An arginine on a short helix of the target, bacterial large ribosomal subunit protein uL24, reaches both chains of the starting antibody Fv, and further arginines lie close by.

Target sequence: MHVKVGDEVQIIKGKDRPQTAEDRKQPSGKVLRVDRRSQRIIVEGKNMVWKHLRKSEANPQGGRVQREAPIPVANVMLWNEKAGKAERIHYKREDGKKVRYFKSTKTALED

Starting design: VH: QVQLVQSGAEVKKPGSSVKVSCKASGYSITKYEMSWVRQAPGQGLEYLGYIDAYMGIINYNEKFKGRVTITADKSTSTAYMELSSLRSEDTAVYYCARLHDDDYSDDKDNVWGQGTMVTVSS VL: DVVMTQSPLSLPVTLGQPASISCRSSQSLLDSDEDTYLNWFQQRPGQSPRRLIYKVSDRESGVPDRFSGSGSGTDFTLKISRVEAEDVGVYYCMQSDQLPPTFGQGTKLEIK

A model of the two together, with the target as the first chain:
């Protein structure tokens, strides 16, 4: 999977995509979790759904809270900070290893 | 110290169900996915499925087609595997295991439960 | 499902000698830009399994360097450079590239 935990991404499909020109100039959020087998990710602050909290000593009243739900990795694109926009990544080999990089700025992404 | 502690051995009749628990201590069950694996006496290992309790993702081996149910209770840090419509060939030791292999994690220890013997008598 | 075939199924070895276990997949595990998720497990008598190797060749923490993994595509190998008495047990390969993850049949390592 080309997306890793800690990456900055922009959502390009679905309800959480940037709605204004100003929002499109910023990333949507950081990837918090990845499931490579289902091709799904958690993006911080995005795809919020209500979860029921069970009563416990830590939460004696119970209730509901919002949490991020998984989204398909195909709904995001990696954020190129130097270009100020979301872009497709490419792979190249450096020292026998695959390295993710942005072709437009020739910058590598951290693994 | 990370541990996975499973519920005790069970003897079941054909056609019944069994529910095995797996309590994680030393970490939250929401931090990593939890796998379920079984081993019939004198036989090899067989994968049943996994749960990611944080993402809410559950995946089953289709060989068990609707007989296996995997759940988690985040408040008790406990995963569960239930196998229904039991048959004699379901006699096995059932394991939970944390088998993390992603490069982005600092915490790479693999951990297995002690196993739960389930015997399905004739 | 991807079928994993181990060879040999029984491996008697003299203490101090090398051992080699083969694992062959029914489908290539080499795919595009992703890592190859091929694992090796050891199960000592009466114990739960433990992982020795992940991603073909990466050793788990605390696994002696006499254990090594190699291979690609459909052919993978676990090697023990010098067998010690504590190495007795059953060894399993497992692929987790495709769902469901599948194990080999196991290789029982014994001291002659």

Numbering runs sequentially along each chain, not by an antibody scheme, and that arginine is target Arg36. Every structure and effect on binding here comes from computer prediction, not measurement. Each candidate is made from and compared with the working design, the best so far.

## Candidate 1: light S96D

Light Ser96 in CDR-L3 hydrogen-bonds to target Arg36 through both backbone and side chain. What does a negatively charged aspartate do here?

Result: Predicted affinity falls sharply, and the complex cannot be placed reliably. The charges look complementary, but these surroundings apparently do not accommodate the extra acid.

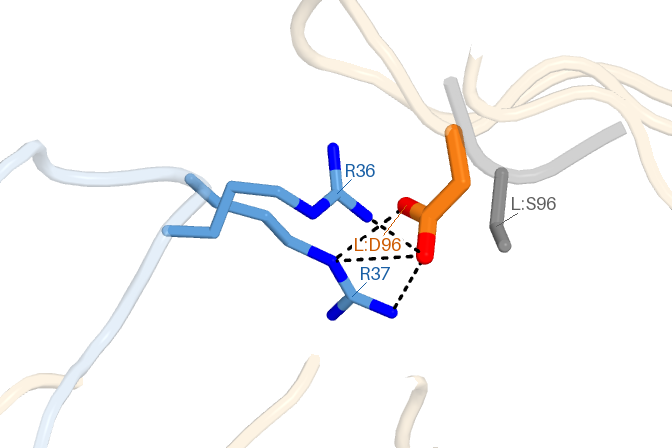
Light S96D beside target Arg36 and Arg37, with the old side chain gray, the new one orange and target residues blue. The close-ups each come from a single predicted structure, whose polar contacts are dashed; some don't hold up in repeat predictions, and the text doesn't count them.

## Candidate 2: heavy Y50H

Heavy Tyr50 in CDR-H2 hydrogen-bonds to target Asp35 and rests against target Arg37. Can histidine stand in?

Result: This is a far poorer predicted binder, with no dependable binding geometry. The smaller ring may be unable to reach both partners.

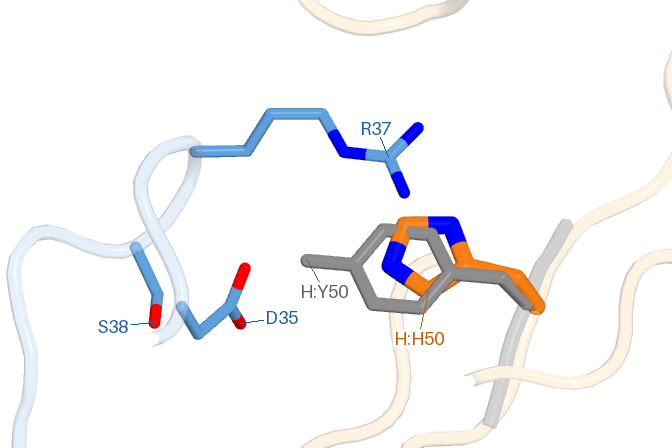
Heavy Y50H laid onto the working design's pose, with target Asp35, Arg37 and Ser38.

## Candidate 3: heavy Y50T

Threonine has a hydroxyl, as does heavy Tyr50. How does it fare opposite target Asp35 and Arg37?

Result: Computed binding goes down, and the pose is uncertain. Threonine probably holds its hydroxyl too near the backbone to replace tyrosine's.

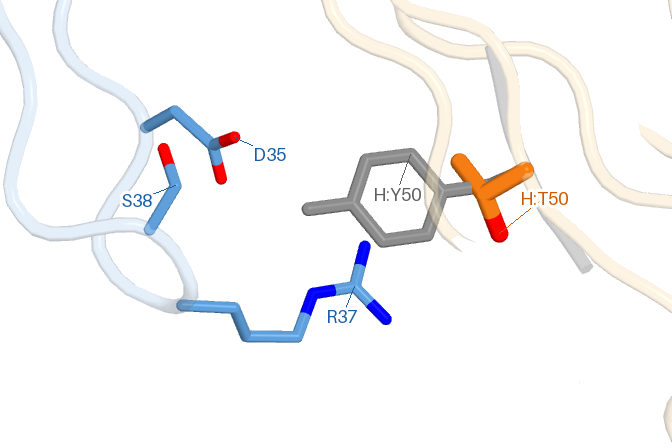
Heavy Y50T overlaid on the working design's pose, near target Asp35, Arg37 and Ser38.

## Candidate 4: light Y37W

Light Tyr37 in CDR-L1 lies against target Arg36. What follows from the broader ring system of tryptophan?

Result: Predicted affinity decreases, and no clear arrangement emerges. Tryptophan often stacks well with arginine, but its bulk may not fit here.

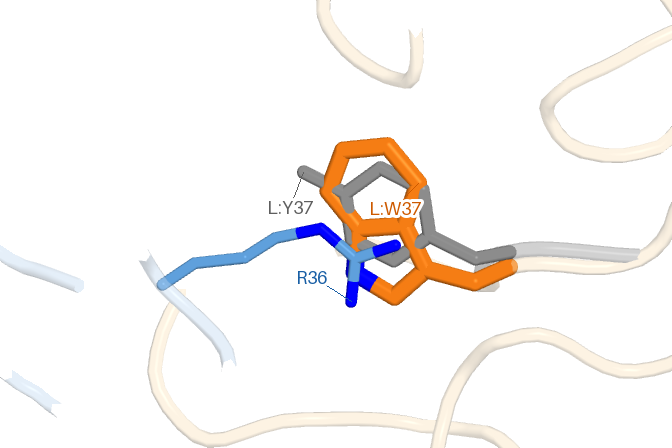
Light Y37W superimposed on the working design's pose, beside target Arg36.

## Candidate 5: light D33R

Light Asp33 in CDR-L1 contacts target Tyr91. What happens when arginine reverses its charge?

Result: Computed binding goes down steeply, leaving the docking unresolved. A long, positive side chain is plausibly repelled by nearby target Lys98.

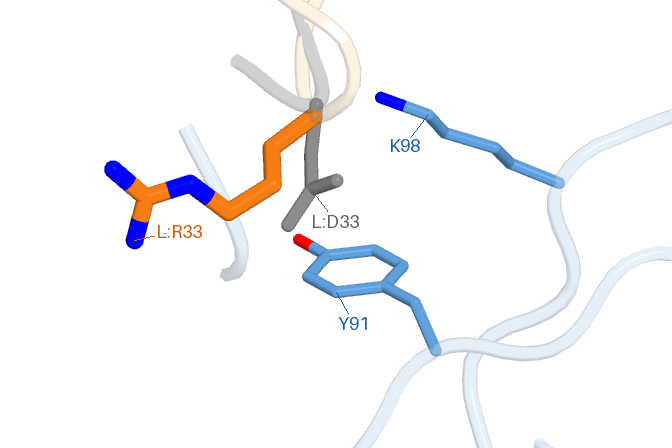
Light D33R laid onto the working design's pose, with target Tyr91 and Lys98.

## Candidate 6: light D97W

Light Asp97 in CDR-L3 only grazes target Arg36. Does a large aromatic side chain change anything?

Result: Predicted affinity is about the same, so the swap is not kept. Tryptophan's contact is just as faint, suggesting a peripheral position.

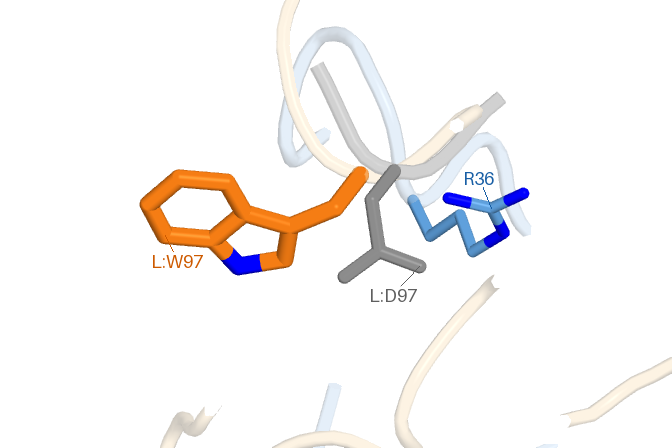
Light D97W near target Arg36.

## Candidate 7: light D33E

Light Asp33 sits against target Tyr91. What if it keeps its charge but grows by one carbon?

Result: Computed binding holds roughly level, and aspartate stays. Glutamate retains the contact and adds a backbone hydrogen bond to target Tyr91, while the backbone of light Asp31 bonds to target Lys98. Added contacts need not raise predicted affinity.

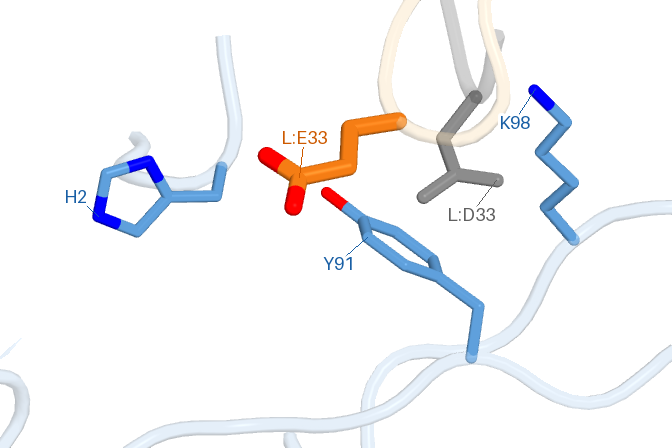
Light D33E with target His2, Tyr91 and Lys98.

## Candidate 8: heavy D101L

Heavy Asp101 in CDR-H3 forms a salt bridge with target Arg36. How does nonpolar leucine compare?

Result: The candidate is a poorer predicted binder and lacks a trustworthy pose. Leucine is similarly branched but uncharged, so losing the salt bridge is the likely cost.

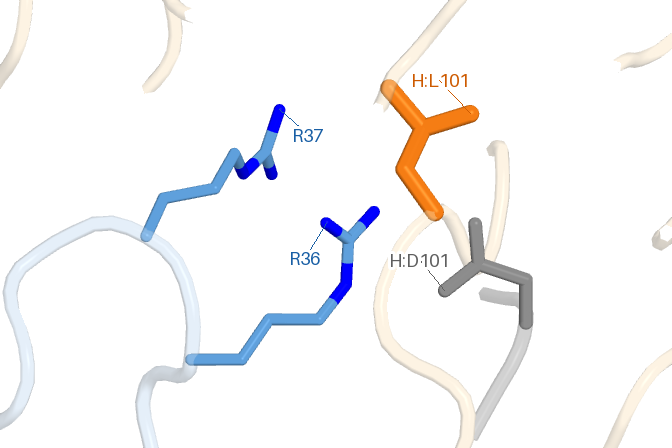
Heavy D101L overlaid on the working design's pose, with target Arg36 and Arg37.

## Candidate 9: heavy L99D

Heavy Leu99 in CDR-H3 has no consistent contact with the target. What does aspartate do in its place?

Result: Predicted affinity falls, and the complex is poorly defined. Target contacts do not explain this; leucine may support the loop's shape.

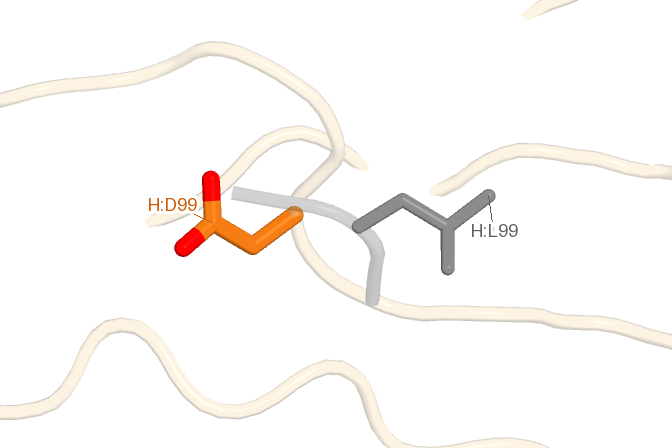
Heavy L99D laid onto the working design's pose, with no target residue close enough to draw.

## Candidate 10: heavy Y50V

Heavy Tyr50 offers a hydrogen bond to target Asp35 and a ring to target Arg37. Can compact, hydrophobic valine serve instead?

Result: Computed binding goes down, with no settled geometry. Valine has no hydroxyl and presumably too little reach.

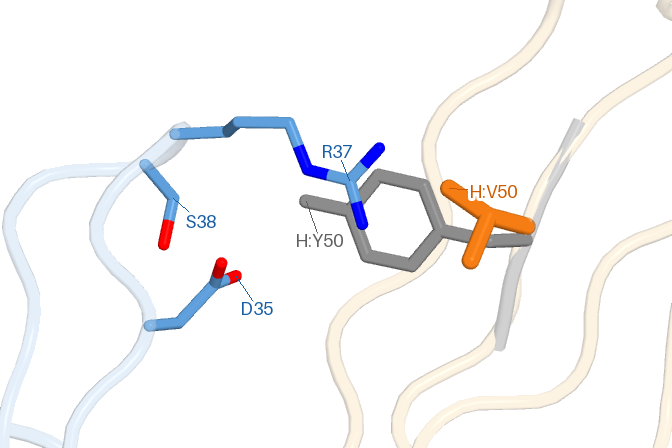
Heavy Y50V superimposed on the working design's pose, with target Asp35, Arg37 and Ser38.

## Candidate 11: heavy Y50D

Heavy Tyr50 touches both an acid and a base, target Asp35 and Arg37. How does a negative charge fare there?

Result: Predicted affinity decreases, and the placement is unreliable. Any attraction to the arginine is probably outweighed by the lost ring and repulsion from target Asp35.

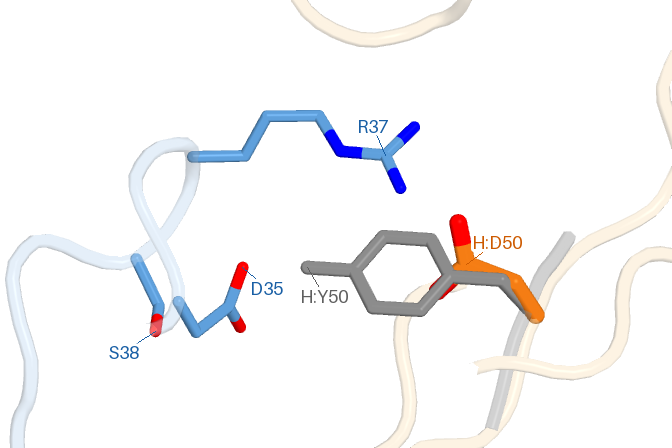
Heavy Y50D laid onto the working design's pose, near target Asp35, Arg37 and Ser38.

## Candidate 12: heavy Y50F

Phenylalanine keeps the ring that heavy Tyr50 sets against target Arg37 and omits the hydroxyl that bonds to target Asp35. What is the effect?

Result: Predicted affinity falls sharply, and no convincing pose remains. Together, the swaps here suggest that the site needs a hydroxyl held at tyrosine's reach, though contacts do not explain why the other rings fare worst.

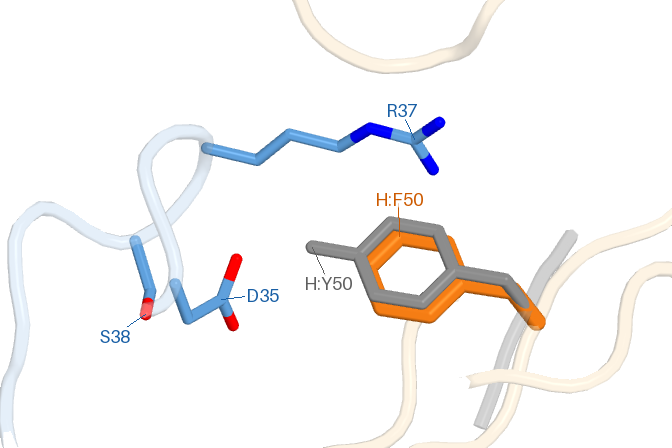
Heavy Y50F with target Asp35, Arg37 and Ser38.

## Candidate 13: heavy D102L

Heavy Asp102, in an acidic stretch of CDR-H3, makes no lasting target contact. What does leucine do here?

Result: Predicted affinity rises, and heavy D102L enters the working design. Leucine only brushes target Val34, while light Asp33 gains contact with target Met1. Such small changes hardly explain the gain; removing a charge from a crowded acidic loop may help.

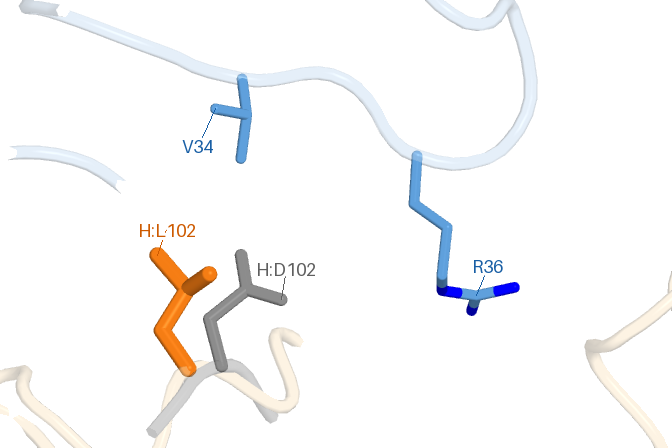
Heavy D102L near target Val34 and Arg36.

## Candidate 14: light D97V

Light Asp97 still just skims target Arg36. Does valine make a difference?

Result: Computed binding is essentially unchanged, and the swap is left behind. Valine stays equally marginal, while CDR-L1 contacts with target Met1 and Lys98 reshuffle. The position again appears tolerant.

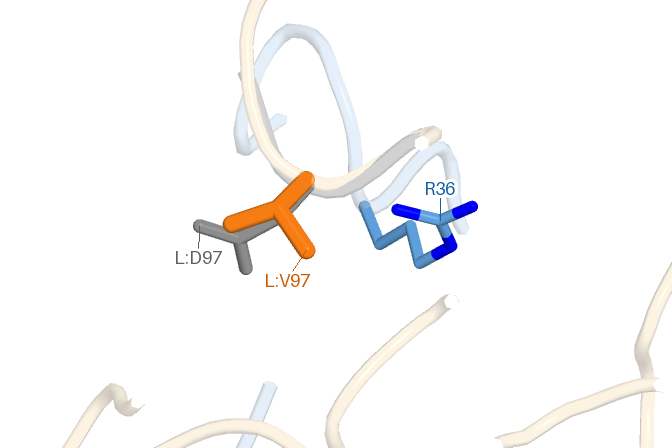
Light D97V near target Arg36.

## Candidate 15: light S96D

With heavy Leu102 in place, light Ser96 hydrogen-bonds to target Arg36 through its backbone alone. How does aspartate fare in this setting?

Result: This is a better predicted binder, and the swap is carried forward. Light Asp96 keeps the backbone bond, forms salt bridges with target Arg36 and Arg37, and nestles against the latter.

Elsewhere, the backbone of heavy Leu99 bonds to target Arg37, heavy Asp101 presses against target Arg36, and light Asp33 meets target Tyr91. Heavy Glu33 is no longer close to the like-charged target Asp35, and heavy Tyr54 loses contact with target Ile42.

The salt bridges likely drive the gain. Only heavy D102L separates this design from candidate 1, so the swap depends on context: perhaps removing one acid makes room for another.

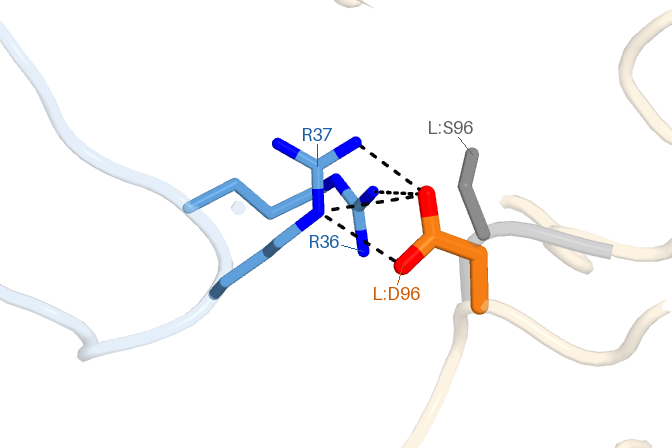
Light S96D beside target Arg36 and Arg37.

## Candidate 16: heavy E33S

Heavy Glu33 in CDR-H1 makes a salt bridge with target Arg37. What happens with small, neutral serine?

Result: Computed binding goes up, and the working design takes the swap. Serine has only glancing contact with target Arg33 and Arg37. With light Asp96 already pairing with target Arg37, glutamate may have been a surplus charge that was costly to bury.

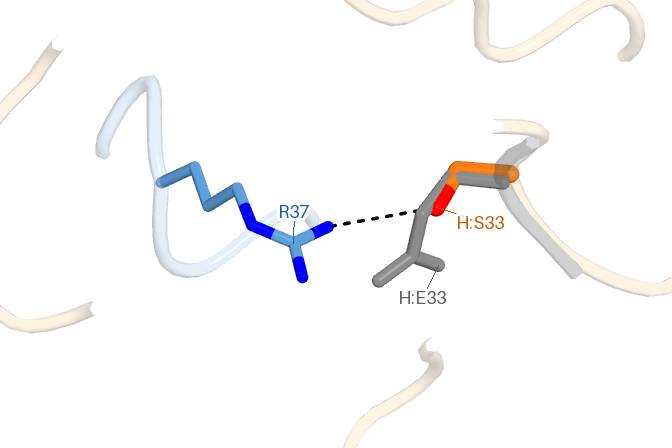
Heavy E33S near target Arg37.

## Candidate 17: heavy Y54W

Heavy Tyr54 in CDR-H2 leans on target Arg33. How does tryptophan compare?

Result: Predicted affinity stays about level, so tyrosine remains. Tryptophan keeps that contact and also reaches target Ile42, suggesting that either ring suffices.

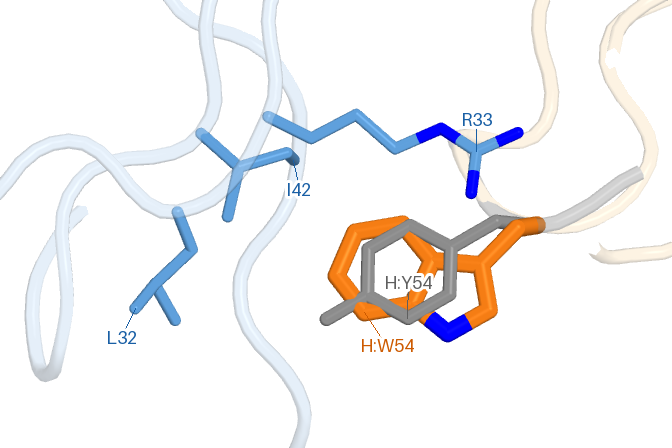
Heavy Y54W with target Leu32, Arg33 and Ile42.

## What the target wants

The best design overall is candidate 16, carrying heavy E33S + heavy D102L + light S96D. It is a far better predicted binder than the start, and its interface is modelled with confidence.

Final design: VH: QVQLVQSGAEVKKPGSSVKVSCKASGYSITKYSMSWVRQAPGQGLEYLGYIDAYMGIINYNEKFKGRVTITADKSTSTAYMELSSLRSEDTAVYYCARLHDLDYSDDKDNVWGQGTMVTVSS VL: DVVMTQSPLSLPVTLGQPASISCRSSQSLLDSDEDTYLNWFQQRPGQSPRRLIYKVSDRESGVPDRFSGSGSGTDFTLKISRVEAEDVGVYYCMQDDQLPPTFGQGTKLEIK

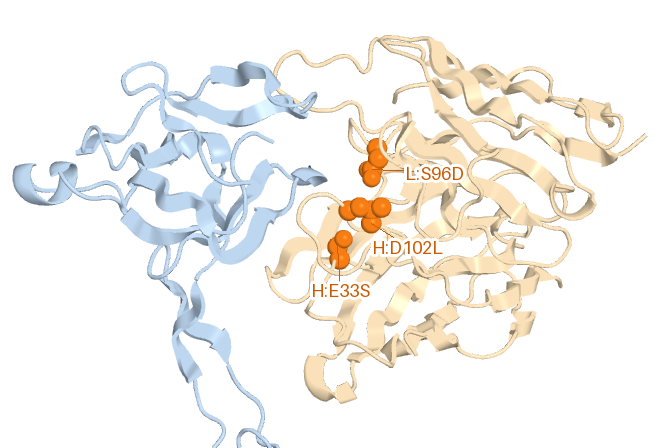
The whole final complex, with the target pale blue, the binder pale orange and side chains that differ from the start as orange spheres.

The predictions favor well-placed acids and tyrosines around the target's arginines. Heavy Asp101 and light Tyr37 hold target Arg36, and light Asp96 bridges target Arg36 and Arg37. Heavy Tyr50 spans target Asp35, Arg37 and the Ser38 backbone, and every replacement tried lowers predicted affinity.

Alongside, heavy Asp52 pairs with target Arg33, while heavy Met55 and Ile57 cover the patch around target Arg40 and Pro70, though no swap tests these positions. There is latitude at light position 97, for either acid at light position 33, and for tyrosine or tryptophan at heavy position 54.

More negative charge is not automatically favored on this basic surface. The predictions prefer leucine to aspartate at heavy positions 99 and 102, favor light Asp96 only with heavy Leu102 present, and in that setting prefer serine at heavy position 33. They argue against replacing heavy Tyr50, trading heavy Asp101 for leucine, enlarging light Tyr37 to tryptophan or putting arginine at light position 33.